# Mutations in a minibinder against a Cellvibrionales glycosyl transferase domain protein

The target is a glycosyl transferase family 28 C-terminal domain-containing protein from Cellvibrionales.

Target sequence: MIFVSVGTQLPFERLIRSMDFWSEENPDKEVFAQVGKTDYTPCFMAFSEKLSPAEYTEKVNNADLIVSHVGMGTIITGLEHFKKMILMPRLAEMGEHRNDHQLGTAEKFSHIDSIVIVNSEYELKEAIDEHLSETRNNSVSTNVRTSPELINKLRDFIKTG

Starting binder sequence: DDDRLEKLEKLFAEVIEKVDDDDVPVFIKIMIIFYSAVKKGKISKKKKKKVDKKMEKLIKKYGKKDKEYKELFEKIKAILEELN

Modelled complex:
């Protein structure tokens, strides 16, 4: 299942439309989207306006891939659950945010192998297709600039304290 | 819990943009531990001690650069102190 999330405060129609179009082309793939308050109604994927904290955690847990804006809660939760994430920053020039804060945040996370930053529908489709190809090949390797040893240390730090 | 998590998320977003790239891995470790602790409503003494040490190093480093950065880090730390 692919879990799509846009947060609770601002619409992100560019991301939601892109995923709806992708779902139309990939009817065999299960997609669920938390779409927020928006005038756009998805036609080809399951959706809900908002999720309770428990429902959100359940969707993250069941996701094979997370597609989202650059929201800190989503990033932290995805990293905690060792999930692959494809993140699209909101852009001030498109009216998606007051400023380009998410671009700055995206840069800080761009070096993490489980995180892919995309800026367009084309990049989103390519990143999803690459993820699906990797899953078919049983690839679980991460290509962070830091070693796999760092990822294991993060997991151990979380578990043992 | 939800109010604390939302506050923590906003503070993390403000801080992550201000930390040097070399400090990002350490701050990610801190964010995961703090976020998990707030979700559970508790943190072990061992984990708290470890993360407090890492936070104090960052507060000292970034407090030299800007008083506002120090205040952001201390607000984050205060949220964790409220759990126990």
């Amino acid at each position: 299942m692919i879990f799509v999330s846009v947060g609770t405060q601002l619409p992100f129609e560019r991301l939601i439309r892109s995923m709806d179009f992708w779902s139309e082309e990939n009817p065999d793939k299960e997609v669920f989207a938390q779409v927020g308050k928006t005038d756009y109604t998805p036609c080809f994927m399951a959706f809900s306006e908002k999720l309770s904290p428990a429902e959100y955690t359940e969707k993250v847990n069941n996701a094979d891939l997370i597609v989202s804006h650059v929201g800190m809660g989503t990033i932290i939760t995805g990293l905690e659950h060792f999930k692959k994430m494809i993140l699209m920053p909101r852009l001030a020039e498109m009216g998606e945010h007051r400023n380009d804060h998410q671009l700055g945040t995206a840069e800080k996370f761009s070096h993490i192998d489980s995180i892919v930053i995309v800026n367009s529908e084309y990049e989103l489709k390519e990143a999803i297709d690459e993820h699906l190809s990797e899953t078919r090949n049983n690839s679980v390797s991460t290509n962070v600039r830091t070693s796999p040893e760092l990822i294991n240390k993060l997991r151990d730090f979380i578990k043992t304290g | 819990d939800d109010d604390r998590l939302e506050k923590l998320e906003k503070l993390f977003a403000e801080v992550i943009e201000k930390v040097d790239d070399d400090d990002v891995p350490v701050f990610i470790k801190i964010m995961i531990i703090f976020y998990s602790a707030v979700k559970k409503g508790k943190i072990s003494k061992k984990k708290k001690k470890k993360v407090d040490k890492k936070m104090e190093k960052l507060i000292k480093k970034y407090g030299k650069k800007d008083k506002e950065y120090k205040e952001l880090f201390e607000k984050i730390k205060a949220i964790l102190e409220e759990l126990n």

All structures and changes in binding described here are computed predictions, and none has been checked by experiment.

## 1. Lys29 to Gln and Lys54 to Leu

Mutating binder Lys29 to Gln in helix 2 and Lys54 to Leu in helix 3 is predicted to leave binding essentially unchanged. Neither lysine has a lasting contact with the target. Gln29 reaches target Phe157, with no evident benefit, while Leu54 stays off the interface. The starting design remains the baseline.

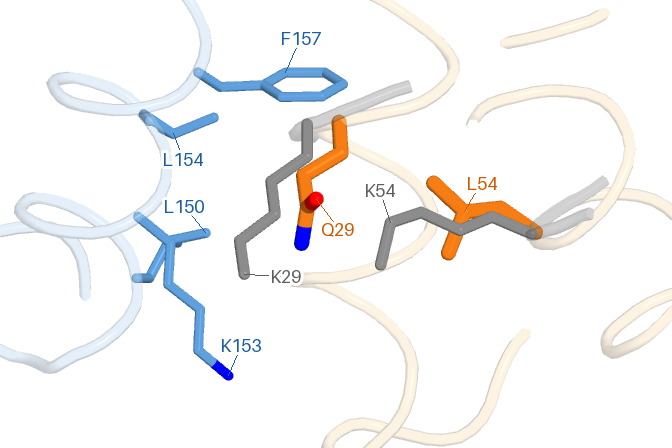
Lys29 to Gln and Lys54 to Leu near target Leu154 and Phe157, with old side chains in gray, new ones in orange and target residues in blue. Each close-up shows one of several predicted models, with close polar atoms joined by dashes; only those that persist from model to model count as bonds in the text.

## 2. Glu17 to Leu

Glu17 to Leu, in binder helix 1, is predicted to improve binding. The glutamate lies against target Gly104 and hydrogen bonds to Thr105. Leucine gives up that bond, keeps Gly104 and adds target His101. Glycine leaves the helix surface exposed, and a nonpolar side chain may cover it without the cost of stripping water from a charge. Leu17 enters the baseline.

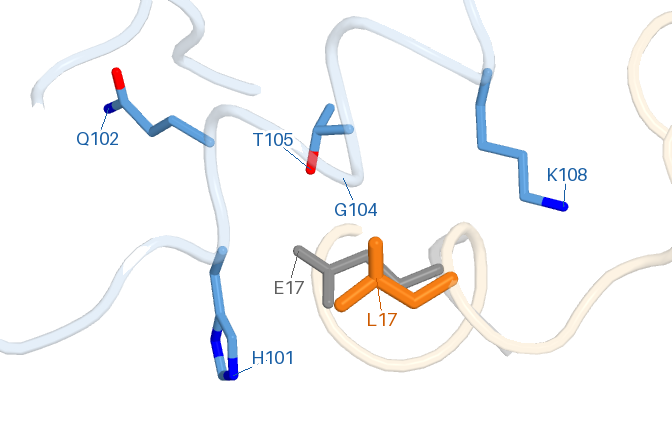
Glu17 to Leu beside target His101, Gly104 and Thr105.

## 3. Glu6 to Arg and Asp21 to Gln

Together, Glu6 to Arg in binder helix 1 and Asp21 to Gln in helix 2 are predicted to improve binding. Residue 6 only grazes target Gln9 in either form. Asp21 forms a salt bridge with target Lys108, whereas Gln21 hydrogen bonds to that residue's backbone and rests against target His111. The longer, neutral amide may suit this site, although the trial cannot separate the two mutations. Both are carried forward.

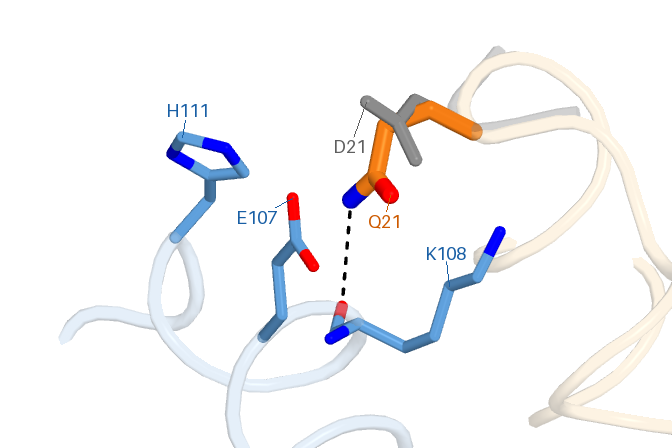
Asp21 to Gln beside target Glu107, Lys108 and His111.

## 4. Arg6 to Phe and Val24 to Pro

Binding is predicted to be greatly impaired by Arg6 to Phe with Val24 to Pro. Binder Phe6 sits more firmly against target Gln9, but Pro24, in helix 2, loses the valine's contact with target Lys108. Binder Gln21 lets go of target Lys108 and His111, and binder Ile28 leaves target Leu79. New contacts with target Phe157, Ile158 and Gly161 do not compensate. Proline may distort the helix, though its effect is not isolated. The baseline stands.

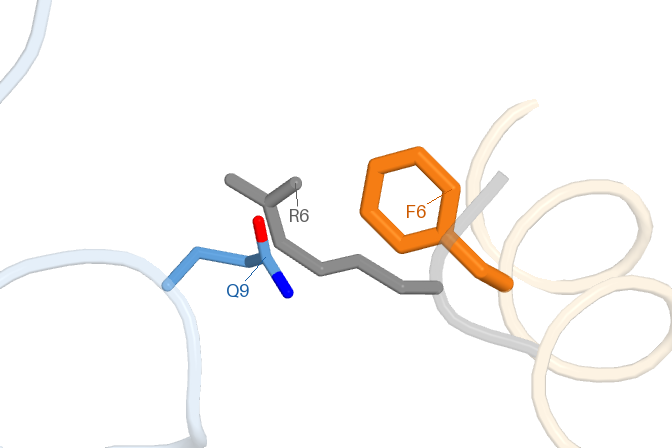
Arg6 to Phe beside target Gln9.

## 5. Arg6 to Leu

Arg6 to Leu is predicted to have little effect on binding. Like arginine, the binder's leucine only brushes target Gln9, which suggests that a positive charge is not needed at this edge of the interface. The baseline keeps Arg6.

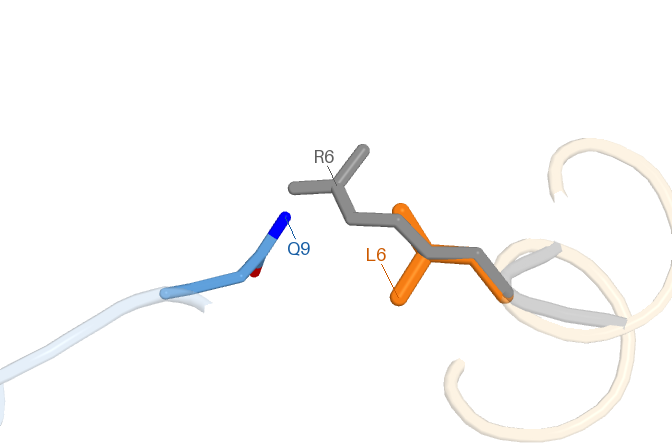
Arg6 to Leu near target Gln9, with the earlier binder superposed on the new pose.

## 6. Leu17 to Tyr

Leu17 to Tyr is predicted to impair binding. Binder Tyr17 still covers target Gly104 but loses His101. Leucine's compact, branched shape seems to fit between these residues better than a long, rigid ring, and Leu17 stays.

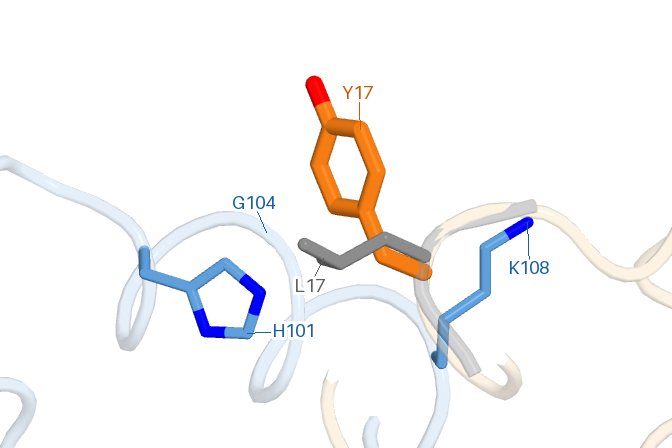
Leu17 to Tyr beside target His101 and Gly104, with the earlier binder superposed on the new pose.

## 7. Glu71 to Lys

With Glu71 to Lys, in binder helix 4, predicted binding is about the same. Neither side chain engages the target consistently, so the charge reversal probably lies too far away to matter. The baseline is unchanged.

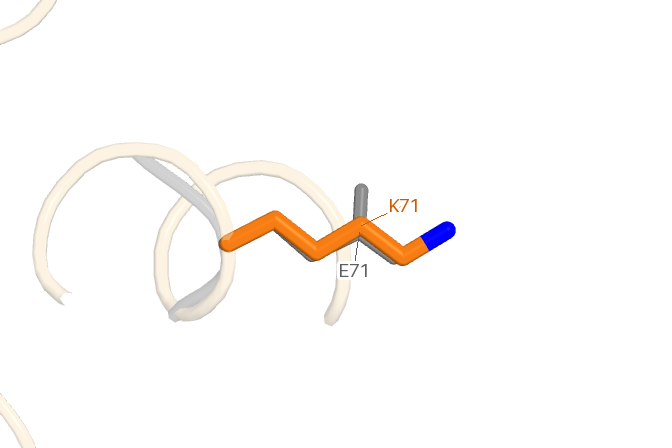
Glu71 to Lys, with the earlier binder superposed on the new pose and no target residue near enough to show.

## 8. Phe12 to Trp and Ile16 to Tyr

The pair Phe12 to Trp and Ile16 to Tyr, both in binder helix 1, is predicted to impair binding severely. In the baseline, Phe12 lies against target Met72 and Ile76, and Ile16 against target Lys108 and Phe109. The variant cannot be placed reliably on the target, so its contacts are unknown. Enlarging both side chains plausibly overfills this largely nonpolar patch. Neither mutation is kept.

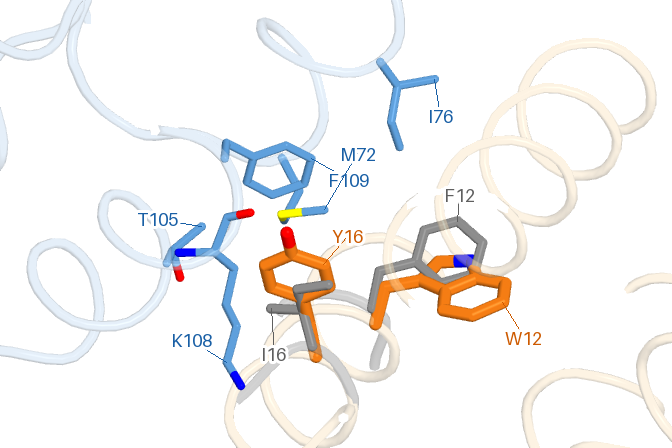
Phe12 to Trp and Ile16 to Tyr near target Met72, Ile76, Lys108 and Phe109, with the variant superposed on the earlier design's pose.

## 9. Ile28 to Phe and Met31 to Ile

In binder helix 2, Ile28 to Phe with Met31 to Ile is predicted to impair binding sharply. Phe28 keeps target Leu79 and Phe109 and adds Ile75 and Ile76. The shorter Ile31 retains target Ile76 but no longer reaches Met72 or Phe109. Binder Phe12 also loses target Ile76, and binder Gln21 loses target His111. Shape apparently matters here as well as hydrophobicity, but either mutation could be responsible. The baseline is retained.

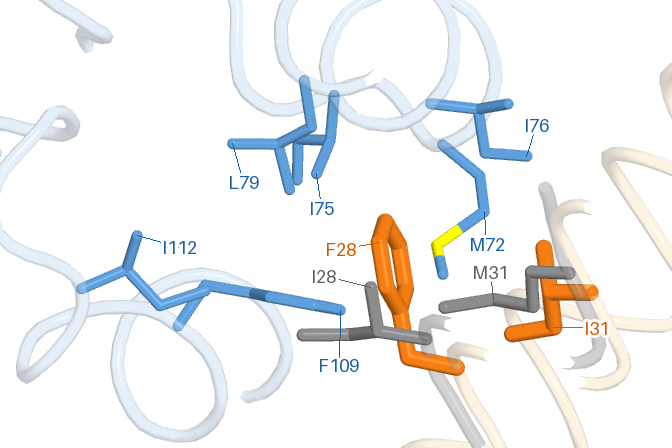
Ile28 to Phe and Met31 to Ile among target Met72, Ile75, Ile76, Leu79 and Phe109.

## 10. Ser36 to Lys

Ser36 to Lys, in binder helix 2, is predicted to be neutral for binding. Serine makes only glancing contact with target Glu80, while lysine lies against it without forming a salt bridge. Binder Lys39 already pairs with that glutamate, so another positive charge may add little. Ser36 is kept.

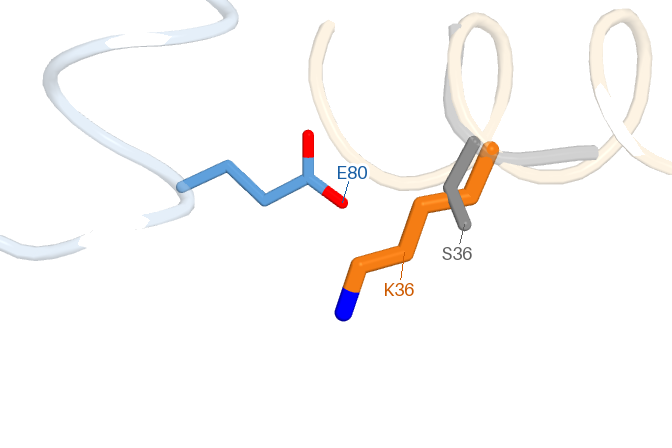
Ser36 to Lys beside target Glu80.

## 11. Ile16 to Tyr and Val24 to Asp

Combining Ile16 to Tyr with Val24 to Asp is predicted to impair binding greatly. Both original binder residues contact target Lys108, and Ile16 also meets Phe109. No dependable bound arrangement emerges for the variant. Tyr16 is shared with trial 8, which casts suspicion on it, but replacing a nonpolar valine with a charge could also be costly. The baseline stays as it is.

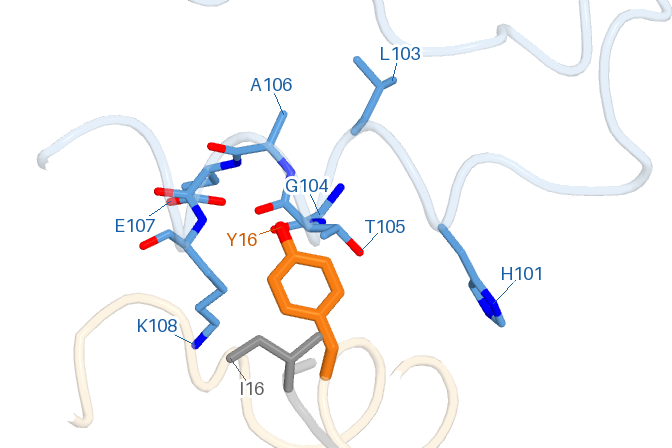
Ile16 to Tyr near target Gly104, Thr105 and Lys108, with the variant superposed on the earlier design's pose.

## 12. Arg6 to Ile

Predicted binding hardly changes with Arg6 to Ile. The binder's isoleucine loses even the marginal contact with target Gln9, again suggesting that this position contributes little. Arg6 remains in the baseline.

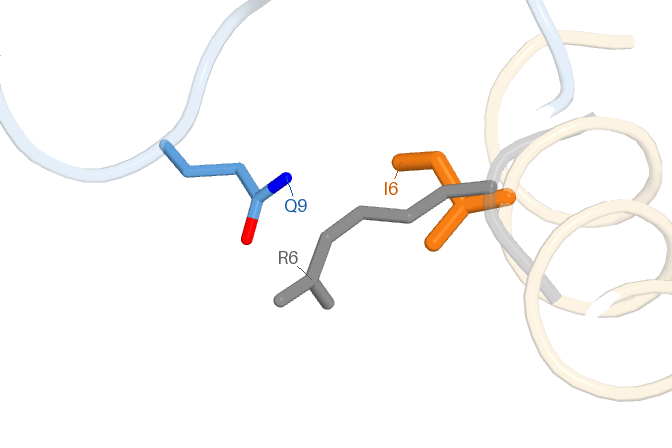
Arg6 to Ile near target Gln9.

## 13. Ala13 to Glu and Ile16 to Phe

Ala13 to Glu and Ile16 to Phe, both in binder helix 1, are together predicted to impair binding. Alanine only skims target Met72, whereas Glu13 presses against it. Phe16 keeps target Lys108 and Phe109 and adds Met72 and Thr105. Meanwhile, binder Phe12, Ile28 and Met31 lose target Ile76, Leu79 and Phe109, respectively. The added bulk may prop the binder away from the target. Neither mutation is adopted.

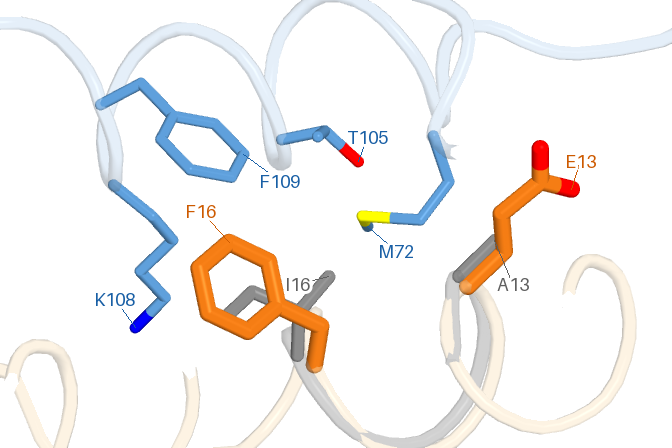
Ala13 to Glu and Ile16 to Phe beside target Met72, Thr105, Lys108 and Phe109.

## 14. Ala13 to Met and Gln21 to Asp

Binding is predicted to be impaired by Ala13 to Met with Gln21 to Asp. Binder Met13 reaches target Met72 and Thr105. Asp21 restores the salt bridge to target Lys108, at the expense of the backbone hydrogen bond and the His111 contact. The binder shifts, and its Ile28 leaves target Leu79. Crowding at position 13, the loss of glutamine, or both could explain the result. The baseline holds.

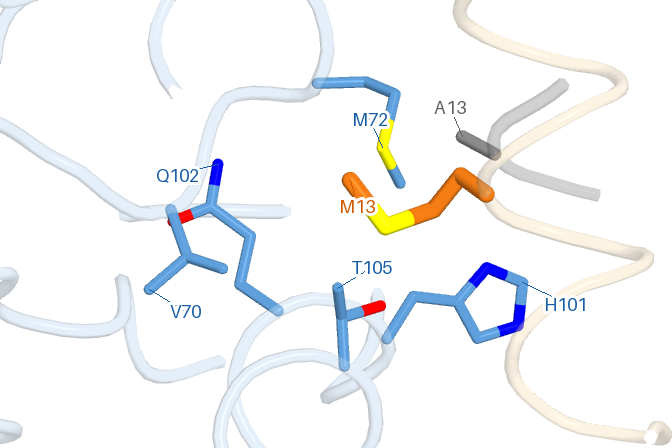
Ala13 to Met beside target Met72, His101 and Thr105.

## 15. Ala13 to Pro

On its own, Ala13 to Pro is predicted to impair binding severely. Pro13 gains closer contact with target Met72, but binder Ile28 and Ile32 lose target Leu79 and Glu80, respectively. Proline cannot donate a backbone hydrogen bond and probably bends helix 1, unsettling the wider interface. Ala13 is retained.

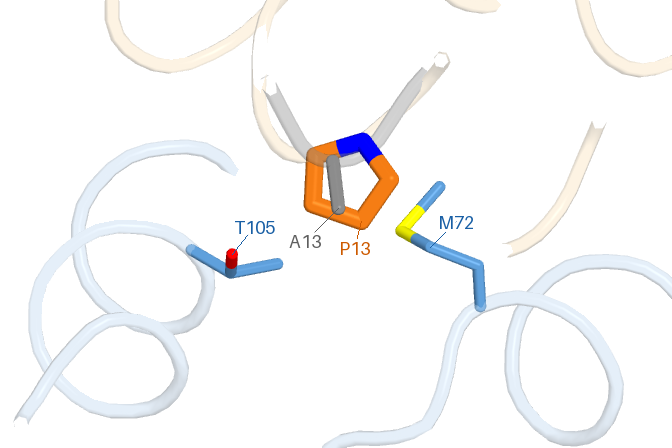
Ala13 to Pro beside target Met72 and Thr105, with the earlier binder superposed on the new pose.

## 16. Ile16 to Trp and Leu17 to Asn

Ile16 to Trp with Leu17 to Asn is predicted to impair binding heavily. Binder Trp16 spreads across target Met72, Thr105, Lys108 and Phe109 and hydrogen bonds to the Thr105 backbone. The backbones of both new residues bond to Lys108, but Asn17 abandons target His101 and Gly104. Binder Gln21 loses its bond to Lys108, and binder Ile28 and Met31 both leave target Phe109. The large ring may displace helix 2, and losing leucine probably adds to the cost. The baseline is unchanged.

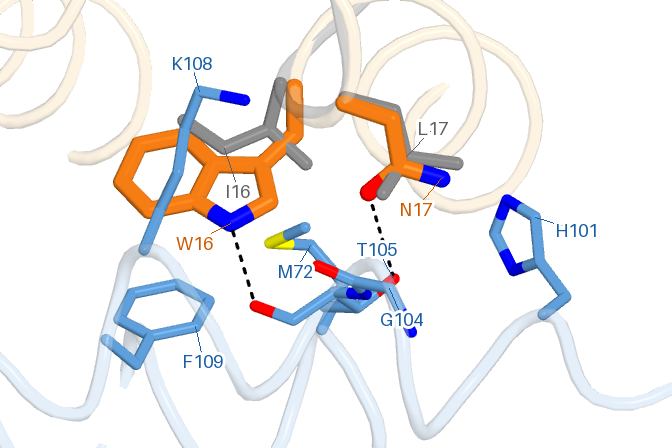
Ile16 to Trp and Leu17 to Asn near target His101, Gly104, Thr105, Lys108 and Phe109, with the earlier binder superposed on the new pose.

## 17. Phe12 to Met and Pro25 to Asp

Phe12 to Met in binder helix 1, with Pro25 to Asp in helix 2, is predicted to improve binding. Met12 keeps the contacts with target Met72 and Ile76, and residue 25 stays clear of the target in both forms. Binder Ile16 gains target Met72, binder Ile32 gains target Ile76, and binder Gln21 now hydrogen bonds to target His111, although binder Met31 loses target Met72 and Phe109. Flexible methionine may let the helices settle more closely, and removing proline may relax helix 2, but the effects are not separated. Both mutations enter the baseline.

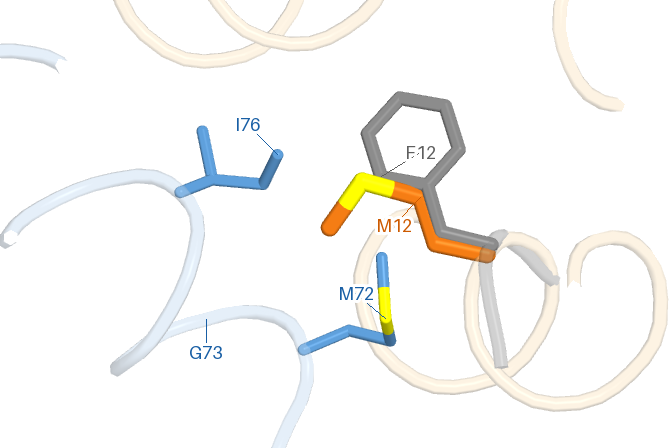
Phe12 to Met beside target Met72, Gly73 and Ile76, with the earlier binder superposed on the new pose.

## Final design and target preferences

The best design is that of trial 17, carrying Glu6 to Arg, Phe12 to Met, Glu17 to Leu, Asp21 to Gln and Pro25 to Asp. It is predicted to bind far better than the starting design, and its interface is modelled with confidence.

Final binder sequence: DDDRLRKLEKLMAEVILKVDQDDVDVFIKIMIIFYSAVKKGKISKKKKKKVDKKMEKLIKKYGKKDKEYKELFEKIKAILEELN

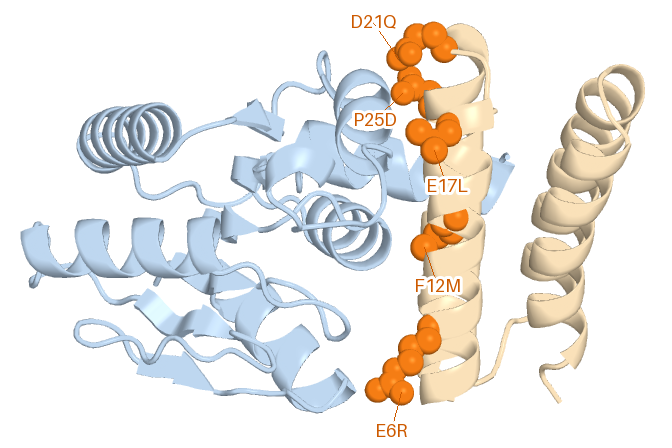
The final complex, with the target in pale blue, the binder in pale orange and side chains that differ from the start as orange spheres.

The predictions favor medium-sized, nonpolar side chains over target Met72, Ile76, Leu79 and Phe109, supplied by binder Met12, Ile16, Ile28, Met31 and Ile32. Binder Tyr35, never varied, also covers target Gly73 and Ile76. The clearest single preference is for leucine at binder position 17, against target His101 and Gly104.

Around this core, the favored design holds target Lys108 with binder Val24 and the Val19 backbone, and uses the neutral amide of Gln21 to hydrogen bond to the Lys108 backbone and His111. Binder Ser36 and Lys39 provide polar partners for target Glu80. Binder positions 6, 29, 36, 54 and 71 appear to tolerate some substitution.

The predictions argue against proline at binder position 13 and tyrosine at 17. On the evidence of paired mutations only, they also disfavor aromatic rings at 16 and 28, tryptophan at 12, long side chains at 13, and proline or aspartate at 24. Above all, they favor side chains that let both binder helices sit on the target together, over bulkier ones that gain contacts locally while their neighbors lose them.